# A minibinder against a MaoC family dehydratase

The binder covers an exposed strand on a MaoC family dehydratase, along with neighboring loops and a helical stretch that present glycines, aromatic rings and acidic side chains.

Target sequence: MFEAKEQVGANPDGVTTPAASGSHAETGGFYLDDLWVGQRFRSGSVTIDAAGIKAFAAAYDPQPFHLDDAAARGTLFGGLSASGWHTAALTMRLIVDGGLPIAGGVIGASGELAWPRPTRPGDVLTVDTEVLSITPSRSRPERGTATMRSETRNQNGEPVQIFTMNLIIPRRPVPAA

Starting binder: DEIRAELLALAEANSPELVGPEIVRKFRERPGASDIILTTRDGDRVELELAIDYRGRRRYFRLVVTPDGPTLEELER

Modelled complex:
Amino acid sequence: MFEAKEQVGANPDGVTTPAASGSHAETGGFYLDDLWVGQRFRSGSVTIDAAGIKAFAAAYDPQPFHLDDAAARGTLFGGLSASGWHTAALTMRLIVDGGLPIAGGVIGASGELAWPRPTRPGDVLTVDTEVLSITPSRSRPERGTATMRSETRNQNGEPVQIFTMNLIIPRRPVPAA
Amino acid sequence: DEIRAELLALAEANSPELVGPEIVRKFRERPGASDIILTTRDGDRVELELAIDYRGRRRYFRLVVTPDGPTLEELER
């Protein structure tokens, strides 16, 4: 089942880079100060195919309509479709690969997902994100929260996922006074 | 045109991931707000749709930054 987890001995030396790998100056992207309500971002694209749909389903969501086209044709899906969780994973990959370039990374406090349409083999997915609100933290002036709505769209512009995220976002570091 | 020249200079002076934030910083310190409407990134390519207010006039641009350098197009809106 598992080899003993090397808690201490596994030493995350690659992870324990001194003084946080890179400074804030090395983290490109948008700080809270660079955002405004209505600001929009768009990702690159990814194509999903049947083999990928089946592989993800076999590992994480092995339901017949995500594994076999013939089995899926008798269901509400009407044909092979990706797990909603697969669409969510691809969405995060597109976000991380530059689709939502937040300084320090995309760190979610909470979120809501909806899947208005199935994702099909051959779909070309892109993510469009809009800033819905920005709330500076009263107790932590070095950061705040932003609500973002990310729509993952197919090649026809139709949403296959709507992801509303509440993100923790740093403010731009103030030079030493 | 001073706006076009400044956008190209910022794009040449900064890595692609920093161009958007630098435009926001530089233009927000001036009369008339500057917006970034859309950022698209795919590998080493960054595309920005920009709305820049200057002297009471809002102008729209598409700035594309790749390792081969920037290109800038003004949009009709």

The binder's first strand pairs with the backbone of target R40, R42 and G44, while its second helix lies across target G28, G29, F30, D34 and W36. All structures and effects on binding here come from computation, not experiment. Each mutant is made from and compared with the template, the best design up to that point.

## V24W and D35W

Together, V24W and D35W are predicted to be strongly deleterious. In the template, both binder residues rest against target W36, and V24 also meets target D34. The mutant cannot be placed reliably on the target. Crowding by the large indoles is plausible, but neither mutation is tested alone.

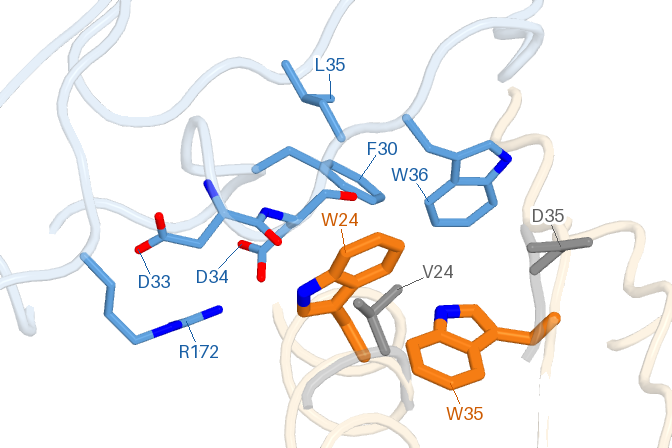
V24W and D35W overlaid on the template's pose near target D34 and W36, with old side chains gray, new ones orange and target residues blue. Each close-up shows one of several predicted models, with close polar atoms joined by dashes; the description keeps to bonds found in a majority of the models.

## D35K and R41H

With D35K and R41H, computed binding goes up sharply, and this mutant becomes the template. Binder K35 still lies against target W36, while H41 keeps the arginine's contacts and adds a backbone hydrogen bond to target R42. Binder R28 also gains a salt bridge to target D34. Replacing an acid with a base may suit this acidic neighborhood, though the credit belongs to the pair.

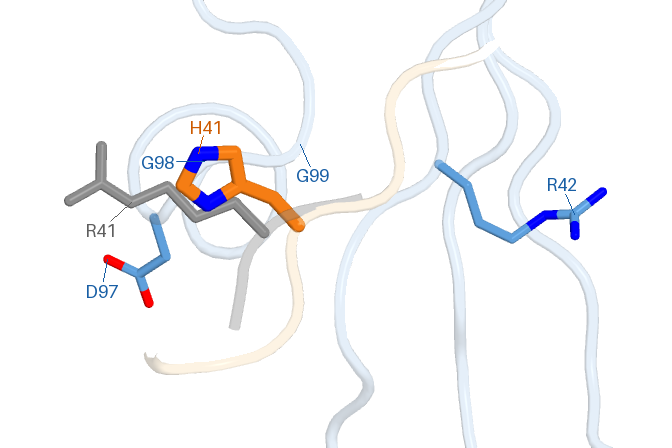
R41H beside target R42, D97 and G98.

## I37Y

I37Y makes a much poorer predicted binder. Binder I37 pairs with target R40 through its backbone, which tyrosine could also do, yet the mutant has no dependable pose. The bulky ring may be hard to accommodate beside the paired strands.

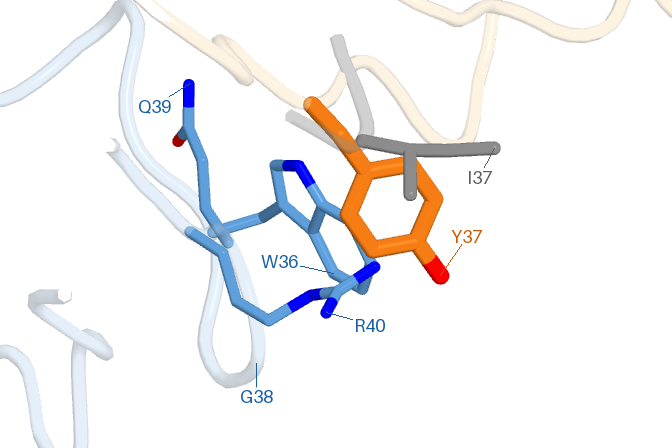
I37Y overlaid on the template's pose near target W36, Q39 and R40.

## E17D and E22L

The E17D and E22L mutant ranks far lower. Binder position 17 only grazes the target's glycine loop with either acid. L22 gives up the glutamate's faint contact with target R172, and the salt bridge from binder R28 to target D34 disappears. Weaker charge pairing may account for the drop.

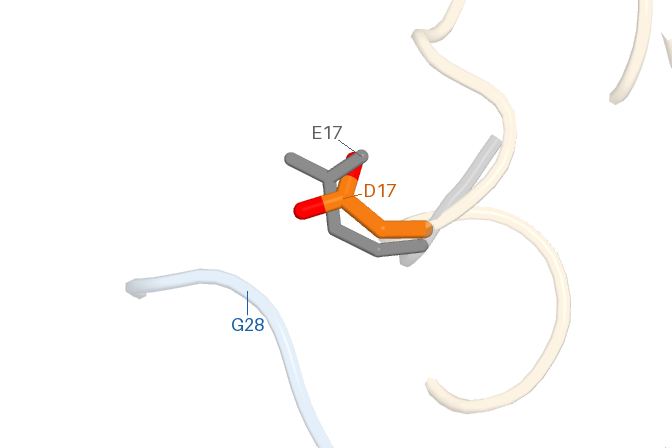
E17D near target G28, with the old binder overlaid on the new pose.

## E17R and H41R

E17R with the reversion H41R is predicted to be beneficial, and both are carried forward. Where binder E17 merely brushed target G29, R17 lies against target E26, G28 and P101 and hydrogen-bonds to the backbone of G28 and I102. Arginine has the reach and the donors to engage exposed carbonyls. Binder R41 keeps every contact that H41 made, which suggests, without isolating it, that position 17 drives the gain.

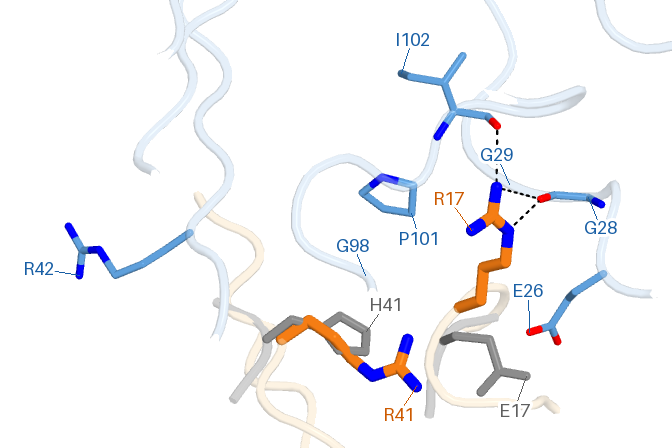
E17R and H41R with target E26, G28, R42, G98, P101 and I102.

## L18F and R25G

L18F and R25G are predicted to destabilize the complex severely. Binder position 18 lets go of target G28, and position 25 leaves target R172. The pose shifts, and binder R17 loses its hold on target E26 and G28. Any relief from separating like charges at position 25 seems outweighed, perhaps because glycine loosens the helix or phenylalanine fits poorly.

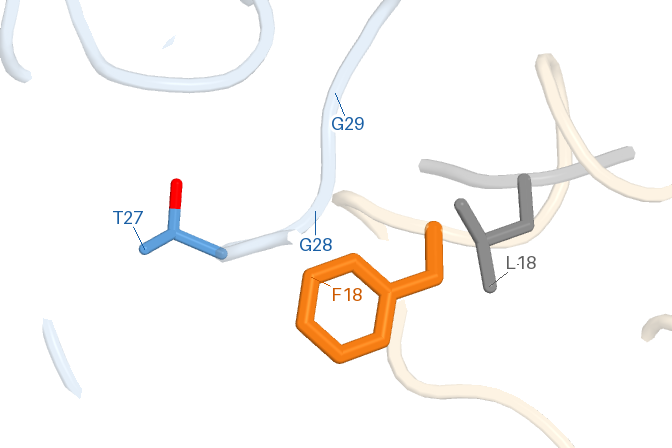
L18F beside target T27, G28 and G29.

## D44K

Computed binding falls steeply with D44K. This binder loop position makes no lasting target contact with either side chain, yet the mutant adopts a different pose. Direct contacts do not explain the result.

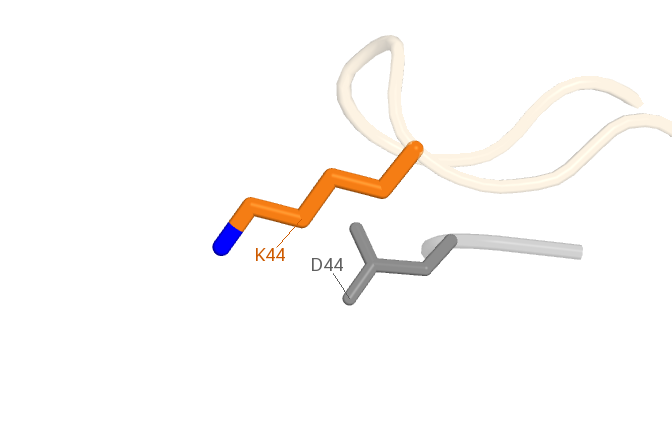
D44K, with no target residue close enough to draw.

## R17M and I36L

Combining R17M with I36L gives a far poorer predicted binder. Methionine lacks arginine's side-chain donors, and the network at binder position 17 dwindles to a light touch on target G29. Binder R28 also loses its salt bridge to target D34. Binder L36 preserves the contacts with target F30 and W36, so R17M is the likelier cause.

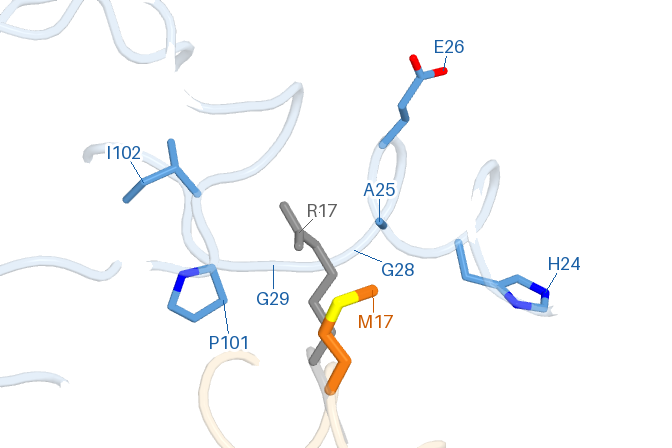
R17M among target E26, G28, G29, P101 and I102.

## I36T

I36T ranks higher and becomes the template. Binder T36 stays against target F30 and hydrogen-bonds to target Q39, whereas isoleucine made a backbone hydrogen bond to target W36. Threonine probably suits this partly polar spot because it keeps a branched, strand-favoring shape while adding a hydroxyl.

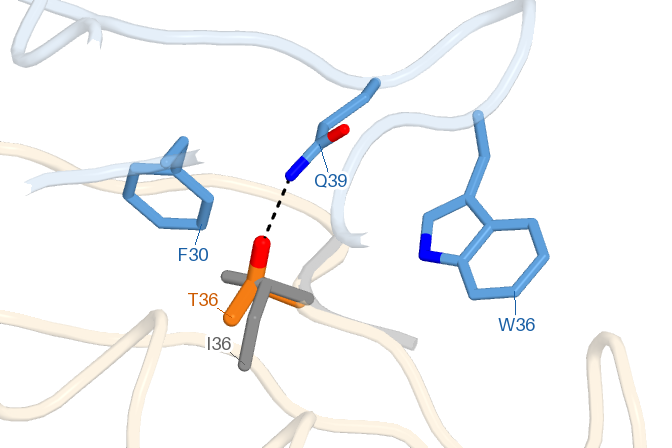
I36T beside target F30, W36 and Q39.

## R17L

On its own, R17L is predicted to be highly deleterious. Leucine retains the contact with target P101 but loses those with target E26, G28 and I102, and binder V24 comes away from target D34. This isolates the value of the arginine and suggests that hydrophobic contact cannot replace its hydrogen bonds.

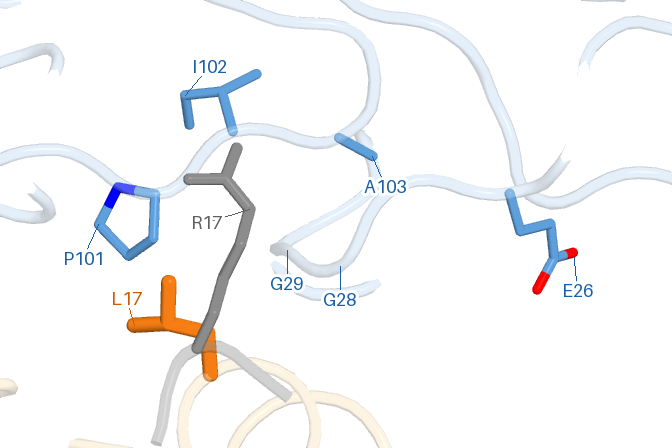
R17L among target E26, G28, P101 and I102.

## T36K and I37A

T36K and I37A send computed binding far down. Binder K36 loses target F30 and Q39 and only skims target W36, while A37 keeps its backbone pairing and also meets that tryptophan. The pose shifts, parting binder R17 from target E26 and breaking binder R28's salt bridge. Removing adjacent branched residues may unsettle the strand.

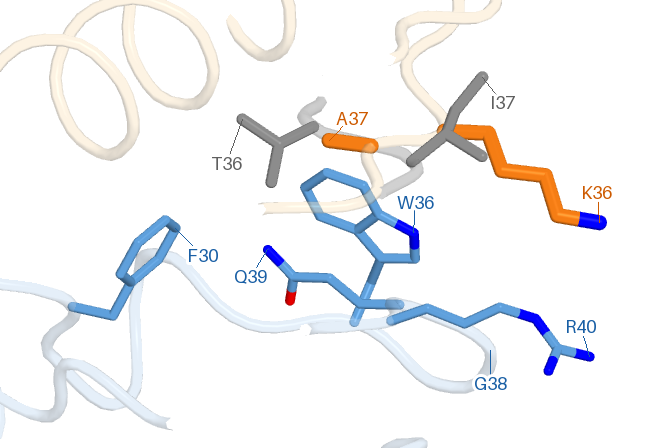
T36K and I37A near target F30, W36, Q39 and R40.

## V24G and P31A

The mutant carrying V24G and P31A ranks lower. Glycine removes binder V24's contact with target D34, while binder position 31 has no steady contact either way. Binder R28 slips off target D33, and binder T36 now bonds to target Q39 through backbone instead. Lost packing or added flexibility could be responsible.

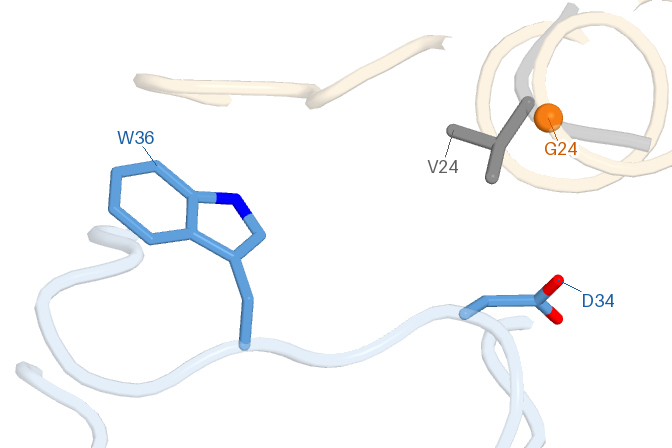
V24G beside target D34 and W36.

## G32L

G32L is predicted to destabilize the complex greatly. Neither residue at this binder loop position holds a target contact, so the contacts offer no explanation. The loop may need a backbone shape that glycine adopts more easily.

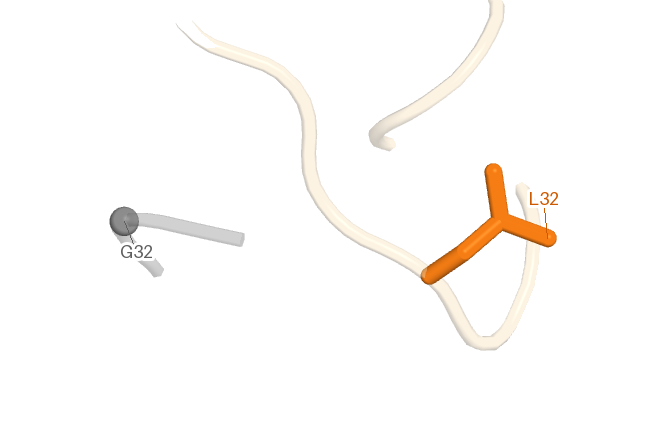
G32L with the old binder overlaid on the new pose and no target residue near enough to show.

## L38K

A much poorer predicted binder results from L38K. Binder L38 nestles against target R40, F41 and R42, whereas the lysine mutant finds no reliable placement. Lysine probably sacrifices hydrophobic packing while bringing positive charge close to the target's arginines.

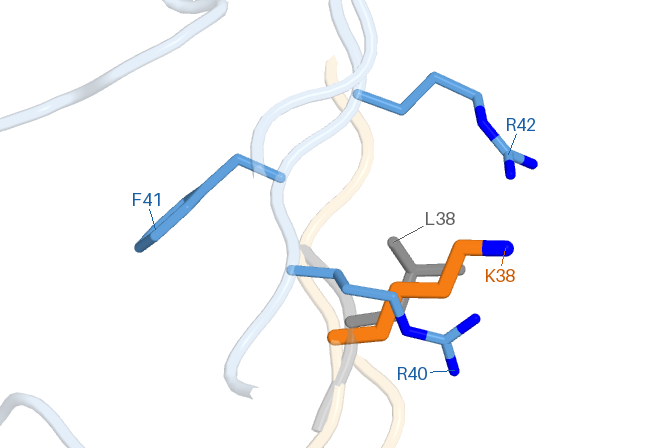
L38K overlaid on the template's pose against target R40, F41 and R42.

## S34W and T36H

S34W with T36H ranks far below the template. Binder position 34 has no persistent target contact before or after, and binder H36 still meets target F30 and hydrogen-bonds to target Q39. The contacts leave the loss unexplained, although both new side chains are bulkier.

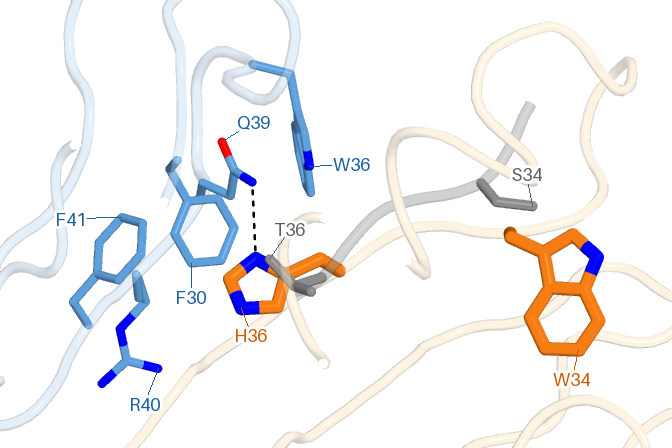
S34W and T36H near target F30, W36 and Q39.

## P21N and R25Y

The predicted effect of P21N and R25Y is strongly deleterious. Binder N21 keeps proline's contacts with target G29 and F30, reaches target D34, and adds hydrogen bonds to target G29 and R172. Binder Y25 stays against target R172 without the charge repulsion. These apparent gains do not explain the outcome, and proline's rigidity may matter more.

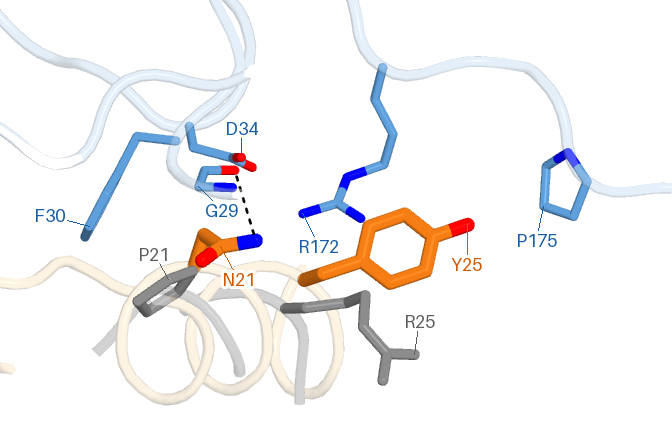
P21N and R25Y with target G29, F30, D34 and R172.

## L18R and R41D

Computed binding drops sharply with L18R and R41D. Binder R18 trades leucine's packing against target G28 for glancing contacts along that loop. Its neighbor R17 loses contact with target E26 and P101 and its hydrogen bond to target G28. Binder D41 keeps the existing contacts, so the disturbed helix looks the likelier cause, though the new acid near target D97 may contribute.

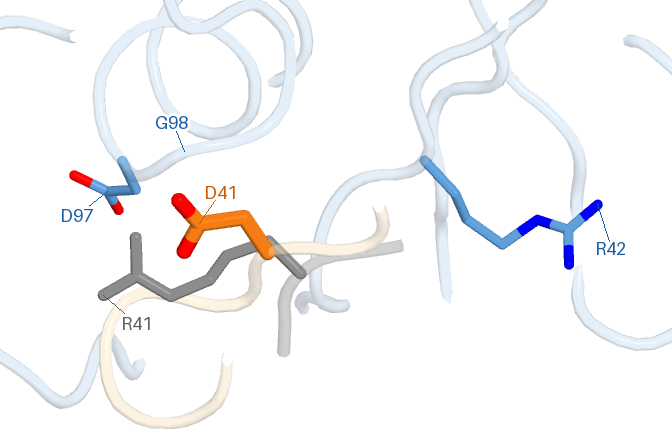
R41D beside target R42, D97 and G98.

## What this target wants from a binder

The best design carries E17R, D35K and I36T, with binder position 41 back at arginine. It is a far better predicted binder than the start, and its interface is modelled with confidence.

Final binder: DEIRAELLALAEANSPRLVGPEIVRKFRERPGASKTILTTRDGDRVELELAIDYRGRRRYFRLVVTPDGPTLEELER

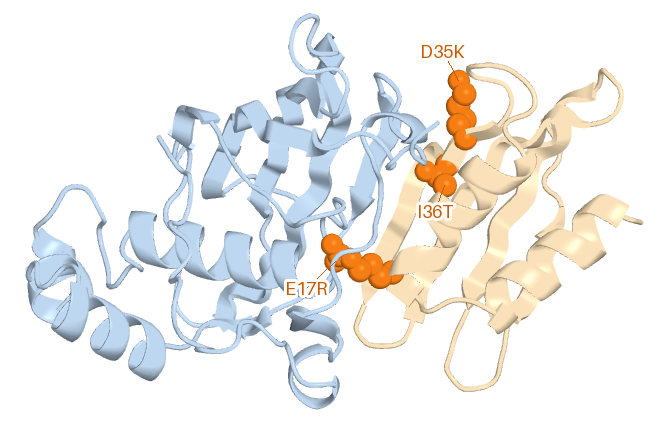
The final complex, with the target pale blue, the binder pale orange and side chains that differ from the start as orange spheres.

The predictions favor a binder strand whose I37, T39 and R41 pair with the backbone of target R40, R42 and G44. Along it, they prefer hydrophobic leucine at position 38, against target F41 and its flanking arginines, and a small, branched, polar threonine at 36, by target F30 and Q39. Lysine at binder position 35 appears suitable, though its evidence comes from a double mutant.

On the binder's helix, the clearest preference is arginine at 17, donating hydrogen bonds to the backbone of target G28 and I102. Nonpolar binder L18, P21 and V24 cover target G28 to F30 and D34, while binder E22 and the loop residue R28 form salt bridges to target R172 and D34, respectively.

The predictions disfavor leucine at binder position 17, tyrosine at 37 and lysine at 38. Paired mutations also caution against added bulk at 18, 24, 35 and 36, and against glycine in the helix. Binder G32 and D44 are best retained as well, since the replacement tried at each is predicted to be costly even though neither holds a contact with the target.